User: The target is a DUF1064 domain-containing protein: MNQTEARYAEHLAALERAGKIVGWDYEGLKLRLADKTFYTPDFLVIRASGVVELHEVKGHWEDDARVKIKVAAKQKPWFTFVAVKPGKRGEWEVERF
The starting design is an 86-residue minibinder: MRELSIDFDFKKMSKKEAKEIGSKVLKMAGIKASEIEDVVKAKNSYSVETKKAILILFSKYGPGSFQIGDVKIILFPNKVKARLLR

Predicted starting complex, target first:
């Protein structure tokens, strides 16, 4: 877990304490995208509604992880895929796929 | 079948057992066991993957929910429930 991911984990822990999410786990799911090709999103997040979300923490938007999240979101529409990036003063910029 | 509830013990469960549980739940959504492409284990979950849907069996989270076609699936620690919505 890198430093940016550790900051996001702290954010999720705070959301859980506030009752805004039911639970979360670092690398909580591993998904198959193709034969011998897997994708482990950074975070599994279960919203208070019960919706299962998969969150990817991005230090930069142009890496191969963005490709994997786009492919995963198209193949697996029953999950909500979200990319998050550090914003200005501790806020998180969110892209939904 | 309109409703299904299966208890499991994640720490004793194998990929074979996860596949068996997954096939029962996916059958409610019209997905045959032969359509299961892989069973993938993570730290606290098994995912039972098909081209049409993924079923997740959790050890520690819940409740979570999602829907495959007309079947609502509710996930609990060591339990999965499924209900046909019509």
């Amino acid at each position: 877990m890198n430093q940016t991911e550790a900051r996001y984990a702290e954010h999720l822990a705070a959301l859980e304490r506030a009752g805004k999410i039911v639970g979360w786990d670092y690398e909580g799911l591993k998904l198959r995208l193709a034969d011998k090709t897997f994708y482990t999103p950074d975070f599994l997040v279960i919203r208070a509604s019960g919706v299962v979300e998969l969150h990817e923490v991005k230090g930069h938007w142009e890496d191969d992880a963005r490709v994997k999240i786009k492919v995963a979101a198209k193949q697996k529409p029953w999950f909500t895929f979200v990319a998050v990036k550090p914003g200005k003063r501790g806020e998180w910029e969110v892209e939904r796929f | 079948m309109r409703e299904l509830s299966i208890d499991f013990d994640f720490k004793k469960m194998s990929k074979k057992e996860a596949k068996e549980i997954g096939s029962k739940v996916l059958k409610m959504a019209g997905i045959k066991a032969s359509e299961i492409e892989d069973v993938v284990k993570a730290k606290n979950s098994y995912s039972v993957e098909t081209k049409k849907a993924i079923l997740i069996l959790f050890s520690k989270y819940g409740p979570g929910s999602f829907q495959i076609g007309d079947v609502k699936i509710i996930l609990f620690p060591n339990k999965v429930k499924a209900r046909l919505l019509r």
Where do they meet?

Reply: Binder strands lie against a target stretch from Gly28 to Arg32 and reach a loop bearing target Lys76, Trp78 and Phe79. Binder loops meet target Asp25, Leu44 and Ile46. All structures and changes in binding here are computed, not measured.

User: Briefly: the binder swaps p.Ser45Leu, p.Ile56Phe and p.Gln67Leu, and binding?

Reply: They impair predicted binding, so the start remains the incumbent, the best design so far. Binder Ser45 hydrogen-bonds to the target Gly28 backbone, binder Ile56 rests against target Leu29 and Phe79, and binder Gln67 grazes target Trp78. Leucine cannot keep that hydrogen bond and phenylalanine may crowd its neighbours, but the variant has no reliable pose to check.

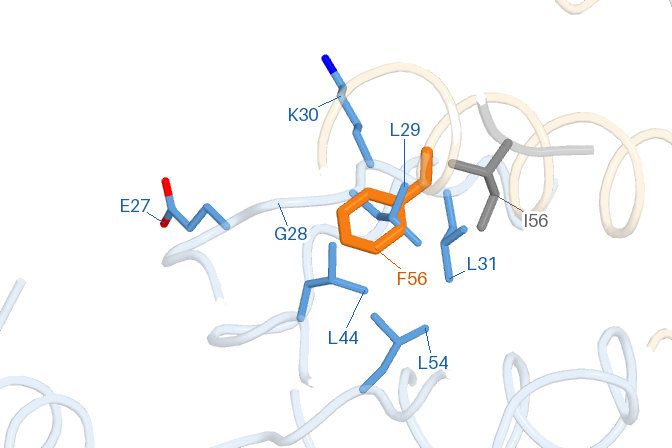
Swap p.Ile56Phe is overlaid on the earlier pose near target Leu29 and Leu31, with the old side chain gray, the new orange and target residues blue. Throughout, dashed lines are the polar contacts of just the one model drawn; the text counts only contacts that most of the models share.

User: Does p.Lys43Tyr strengthen or weaken the complex?

Reply: It weakens the modelled complex. Lys43, in a binder loop, forms a salt bridge with target Asp25, which neutral tyrosine cannot do. The variant's placement is uncertain, so either lost charge or added bulk could be responsible.

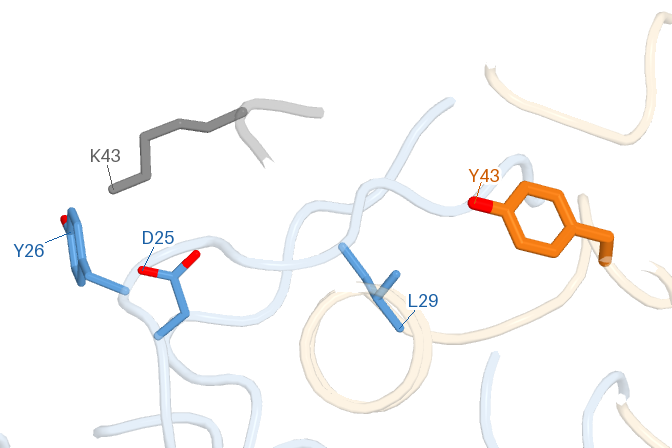
Swap p.Lys43Tyr is overlaid on the earlier pose beside target Asp25, Tyr26 and Leu29.

User: Should p.Ile54Thr be considered a downgrade from the incumbent?

Reply: No, a large predicted upgrade, and it becomes the incumbent. On binder strand 4, Ile54 lies against target Lys76 and Trp78. Threonine hydrogen-bonds to target Trp78 and fits against both that ring and target Phe79, suggesting that a small polar group suits this spot. Elsewhere, binder Asp38 gains a salt bridge to target Arg32 and binder Ile56 reaches target Val52, while binder Lys43 loses its bridge.

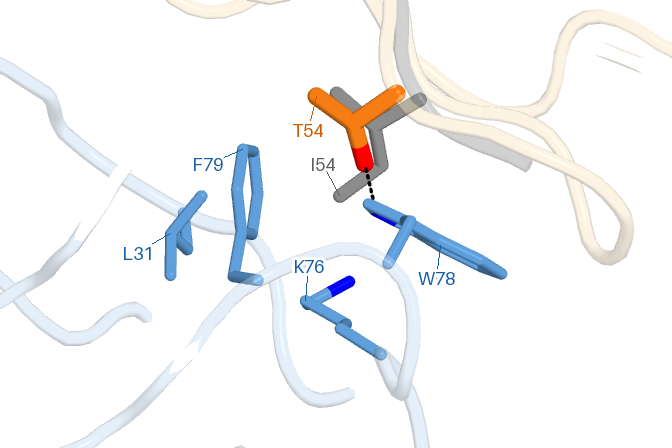
Swap p.Ile54Thr is shown with target Lys76, Trp78 and Phe79.

User: What does p.Glu49Ala do to binding?

Reply: It impairs predicted binding. Glu49, on binder strand 3, lies along target Leu31 and Arg32, hydrogen-bonds to the latter's backbone and pairs with target Lys76. Alanine only retains contact with target Arg32, so the missing reach and polar bonds probably explain the loss.

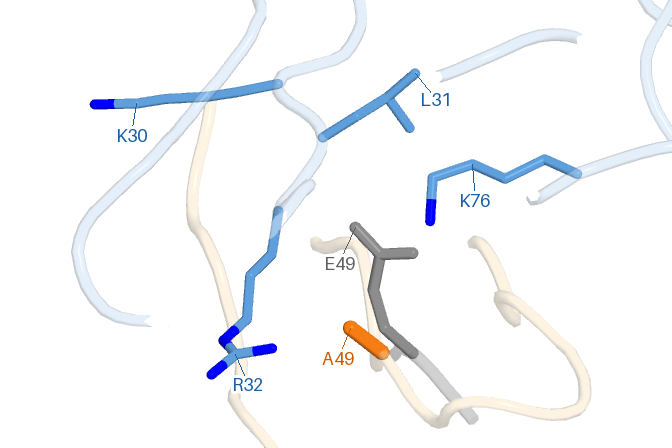
Swap p.Glu49Ala is shown with target Leu31, Arg32 and Lys76.

User: Do p.Asp38Thr and p.Ile56Lys strengthen or weaken the complex?

Reply: They weaken it greatly in the prediction, leaving no dependable pose. Threonine removes a charge facing target Arg32, while lysine brings one to the hydrophobic patch of target Leu29, Val52 and Phe79. Burying a charge is usually costly, though the two effects are not separated here.

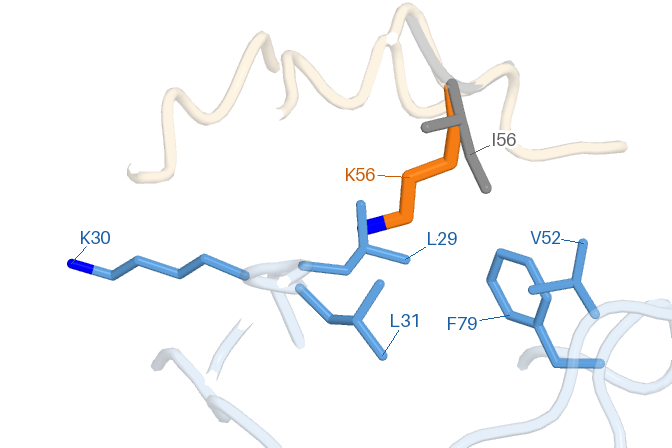
Swap p.Ile56Lys is overlaid on the earlier pose among target Leu29, Val52 and Phe79.

User: Is the variant with p.Glu37Asp, p.Glu49Phe and p.Phe58Ile a downgrade?

Reply: Yes, a large predicted downgrade, with no trustworthy placement. Shortening binder Glu37 may strain its salt bridge to target Arg32, phenylalanine cannot make binder Glu49's polar bonds, and binder position 58 loses the ring that meets target Ile46. Any of these could contribute.

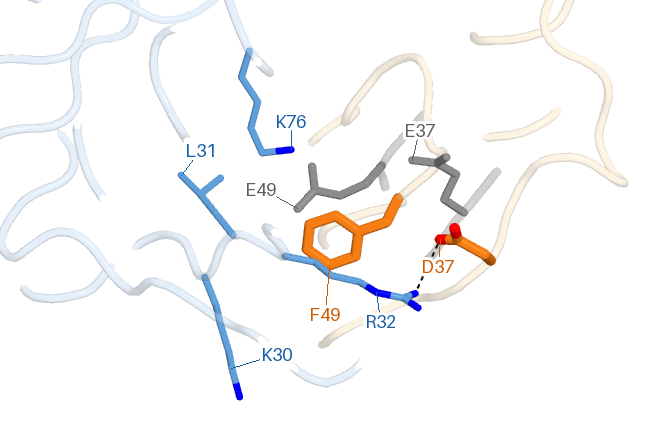
Swaps p.Glu49Phe and p.Glu37Asp are shown with target Arg32 and Lys76.

User: Briefly: p.Glu37Tyr, p.Val40Gln and p.Glu49Ile, and binding?

Reply: They severely impair predicted binding, and the pose is unresolved. The binder gives up acids paired with target Arg32 and Lys76, and polar glutamine replaces the valine resting on target Lys30 and Phe38. No single swap can be blamed.

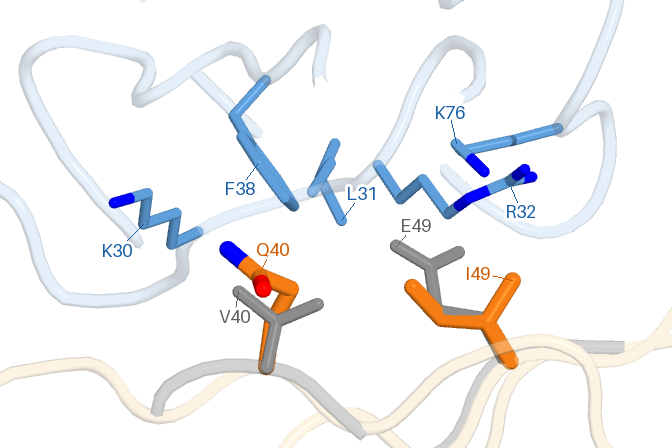
Swaps p.Glu49Ile and p.Val40Gln are overlaid on the earlier pose near target Lys30, Phe38 and Lys76.

User: Do p.Glu37Arg, p.Asp38Ser and p.Glu49Lys strengthen or weaken the complex?

Reply: They are predicted to weaken it sharply. The acids facing target Arg32 and Lys76 give way to two positive side chains and a neutral one. Repulsion is plausible, although no credible pose emerges to show it.

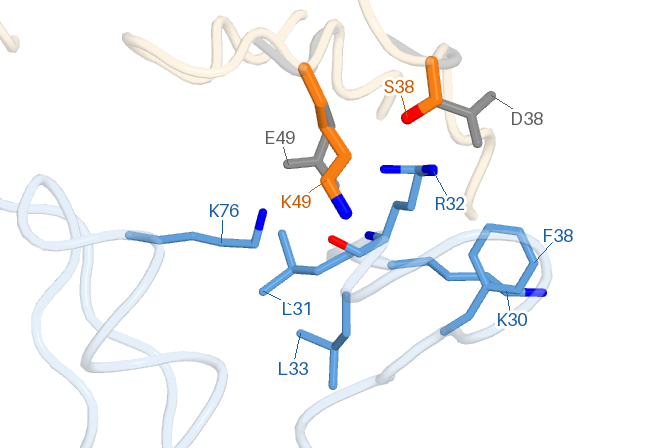
Swaps p.Glu49Lys and p.Asp38Ser are overlaid on the earlier pose near target Arg32, Phe38 and Lys76.

User: Should p.Glu49Gln with p.Ile56Val count as a downgrade?

Reply: Yes, a predicted downgrade. Glutamine keeps the packing and backbone hydrogen bond but loses the salt bridge to target Lys76. The shorter valine still meets target Leu29 and Phe79 but misses target Val52, and binder Tyr61 loses target Leu44. Charge, reach or both may matter.

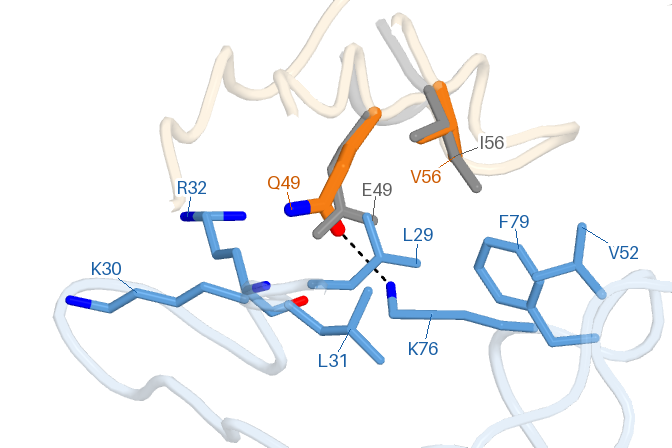
Swaps p.Glu49Gln and p.Ile56Val are shown with target Leu29, Val52, Lys76 and Phe79.

User: How does p.Pro63Arg affect binding?

Reply: It has essentially no predicted effect, and the incumbent stays. This binder loop position only brushes target Val22 and Ile46, and arginine adds just a glancing contact with target Gly50.

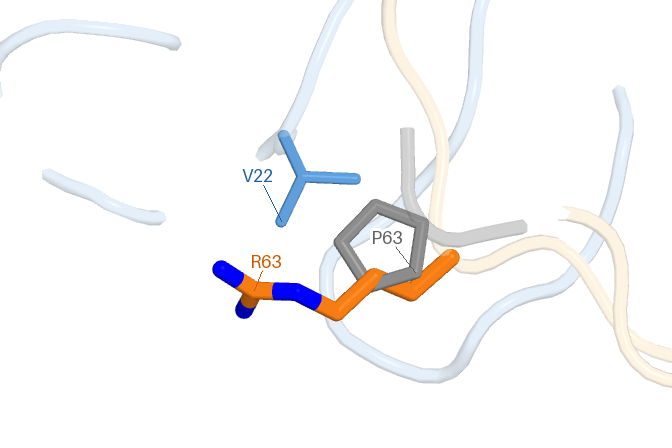
Swap p.Pro63Arg is shown with target Val22.

User: Do p.Glu37Leu and p.Tyr61Ile strengthen or weaken the complex?

Reply: They strengthen the modelled complex, and both join the incumbent. On binder strand 2, Leu37 lies against target Arg32 in place of a salt bridge. In a binder loop, Ile61 gives up tyrosine's hydrogen bond to target Asp25 and contact with target Leu44, keeps target Ile46 and picks up target Gly23 and Trp24. Binder Asp38 also loses its bridge, and binder Ile56 loses target Val52. Better nonpolar fit may outweigh these losses, but neither swap is tested alone.

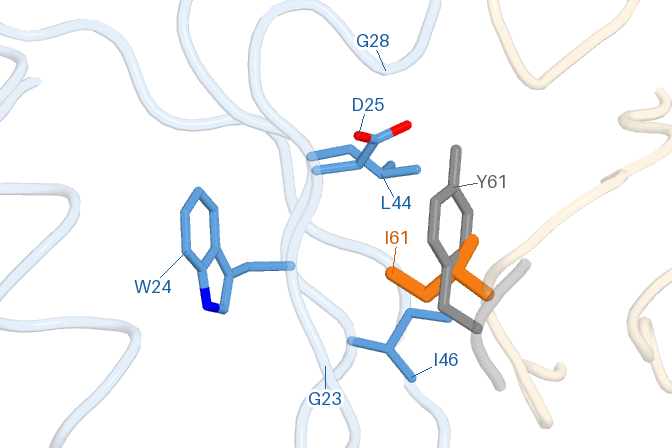
Swap p.Tyr61Ile is shown with target Gly23, Trp24, Asp25 and Ile46.

User: Is combining p.Leu55Val, p.Phe58Ala and p.Phe66Tyr a downgrade?

Reply: No, a predicted upgrade, and all three carry forward. On binder strand 5, Phe66 has no lasting target contact, whereas tyrosine settles against target Val52, Trp78 and Phe79. Binder Ala58 gives up phenylalanine's contacts with target Leu44 and Ile46, and binder position 55 stays off the interface. Binder Ser65 gains a backbone hydrogen bond with target Val52, binder Ile68 meets target Trp78, and binder Asn44 nestles against target Asp25. The swaps may jointly seat strand 5 closer.

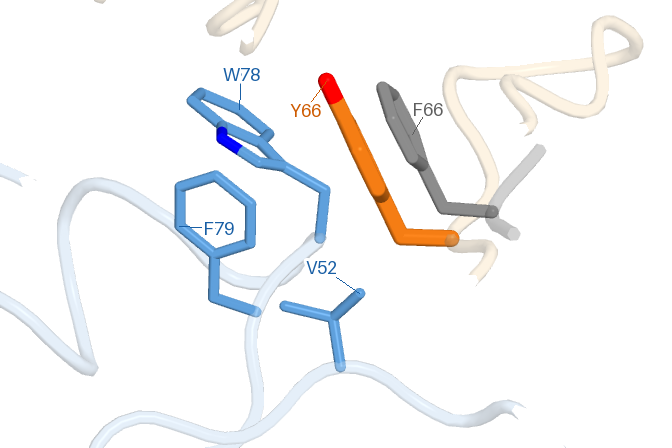
Swap p.Phe66Tyr is shown with target Val52, Trp78 and Phe79.

User: Briefly: p.Asp38Leu and binding?

Reply: Little effect is predicted, so it is not kept. Asp38, on binder strand 2, now only skims target Arg32 and Phe38. Leucine makes fuller contact with both, without evident benefit.

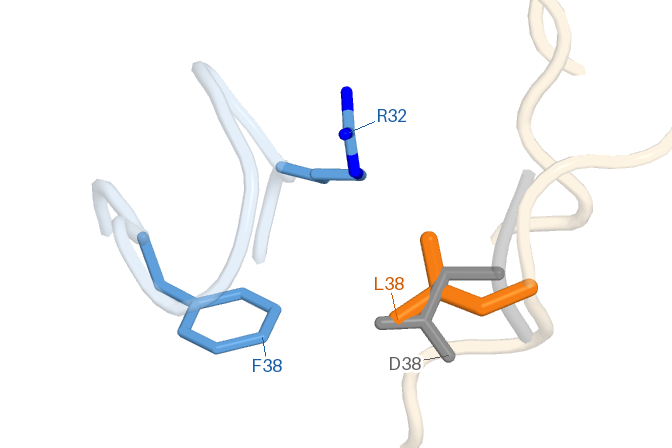
Swap p.Asp38Leu is shown with target Arg32 and Phe38.

User: Do p.Lys19Leu and p.Ile21Val strengthen or weaken the complex?

Reply: Neither, by the prediction, and the incumbent stands. Both sit in binder helix 1 and make no persistent target contact before or after.

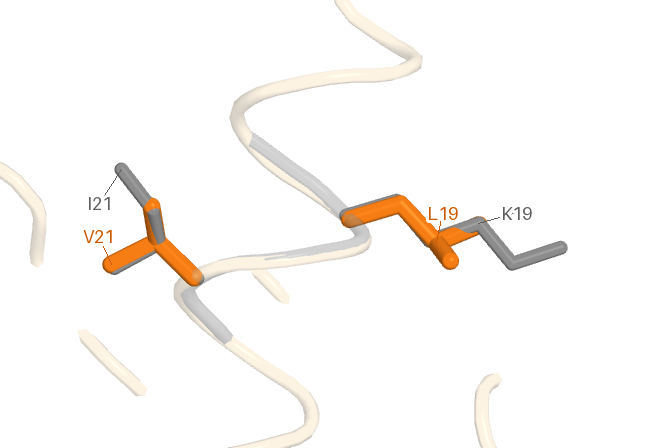
Swaps p.Lys19Leu and p.Ile21Val are shown with no target residue close enough to draw.

User: Would p.Val40Pro, p.Ala53Gly and p.Ala58Gln together be a downgrade?

Reply: No, essentially a lateral move in predicted binding, and none is kept. Proline preserves valine's contacts with target Lys30 and Phe38, binder position 53 still grazes target Trp78, and binder position 58 remains disengaged. Binder Asp38 and Lys60 gain contacts with target Phe38 and Asp25 respectively, perhaps offsetting packing lost by binder Asn44 and Ile68.

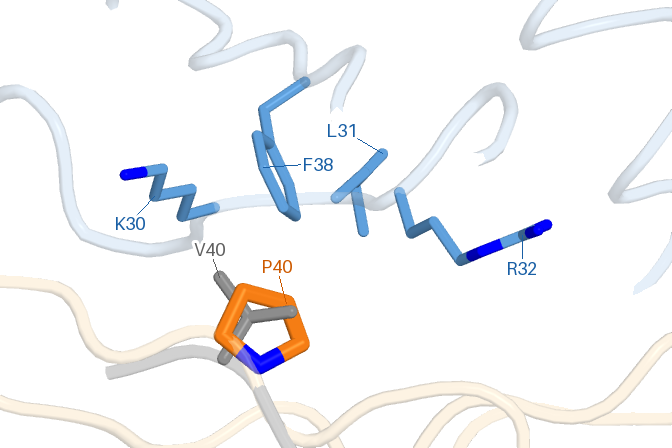
Swap p.Val40Pro is shown with target Lys30 and Phe38.

User: And the effect of p.Gln67Trp on binding?

Reply: Almost none is predicted, so the incumbent holds. From this position on binder strand 5, even the large tryptophan only skims target Trp78, as glutamine does.

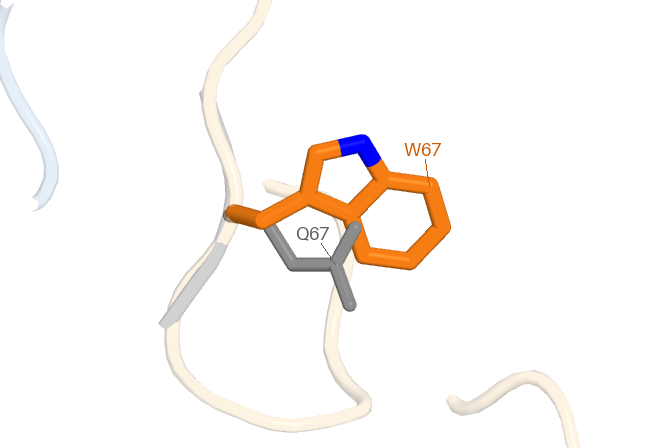
Swap p.Gln67Trp is shown with no target residue close enough to draw.

User: Do p.Tyr66Arg and p.Leu75Ser strengthen or weaken the complex?

Reply: They weaken the computed complex. Arginine merely brushes target Val52, Trp78 and Phe79, where tyrosine sits snugly, and serine on binder strand 6 loses leucine's faint contacts with target Ile46 and Val52. The contacts that binder Asn44, Ser65 and Ile68 gain alongside tyrosine disappear, though binder Asp38 and Ala42 now meet target Arg32 and Lys30 respectively. A flexible, charged chain probably suits this hydrophobic patch poorly, but serine may contribute too.

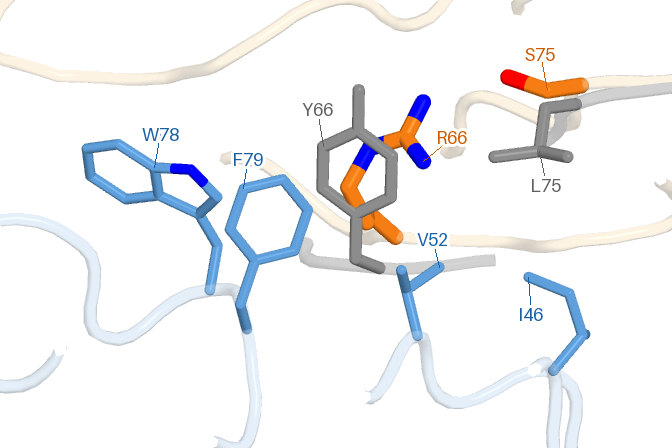
Swaps p.Tyr66Arg and p.Leu75Ser are shown with target Ile46, Val52, Trp78 and Phe79.

User: Which design is best overall?

Reply: The incumbent carrying p.Glu37Leu, p.Ile54Thr, p.Leu55Val, p.Phe58Ala, p.Tyr61Ile and p.Phe66Tyr. It is predicted to bind far better than the start, with a confidently modelled interface.
Its sequence is: MRELSIDFDFKKMSKKEAKEIGSKVLKMAGIKASEILDVVKAKNSYSVETKKATVILASKIGPGSYQIGDVKIILFPNKVKARLLR

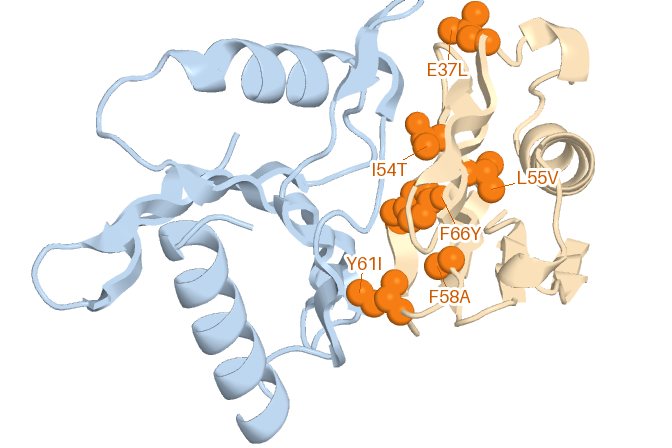
The whole complex shows the target in pale blue and the binder in pale orange, with side chains that differ from the start as orange spheres.

User: What does this target want from a binder?

Reply: The predictions favor threonine at binder position 54, hydrogen-bonded to target Trp78, and glutamate at binder 49, reaching target Lys76 and the target Arg32 backbone. Single swaps support both.

Combined swaps favor aliphatic side chains at binder 37 against target Arg32, binder 56 against target Leu29 and Phe79, and binder 61 against target Trp24 and Ile46. They also favor tyrosine at binder 66 against target Val52, Trp78 and Phe79, alongside something smaller than phenylalanine at binder 58. Compact nonpolar residues at binder 40 and 42 cover target Phe38 and Leu29. Hydrogen bonds complete the modelled interface, from binder Asn44 to target Asp25 and from binder Ser45, Ser47 and Ser65 to the target backbone.

The predictions argue against removing the acid at binder 49 or putting tyrosine at binder 43 and, less directly, against positive charge at binder 56 or 66. Extra bulk at the fringe, at binder 63 or 67, brings no expected gain.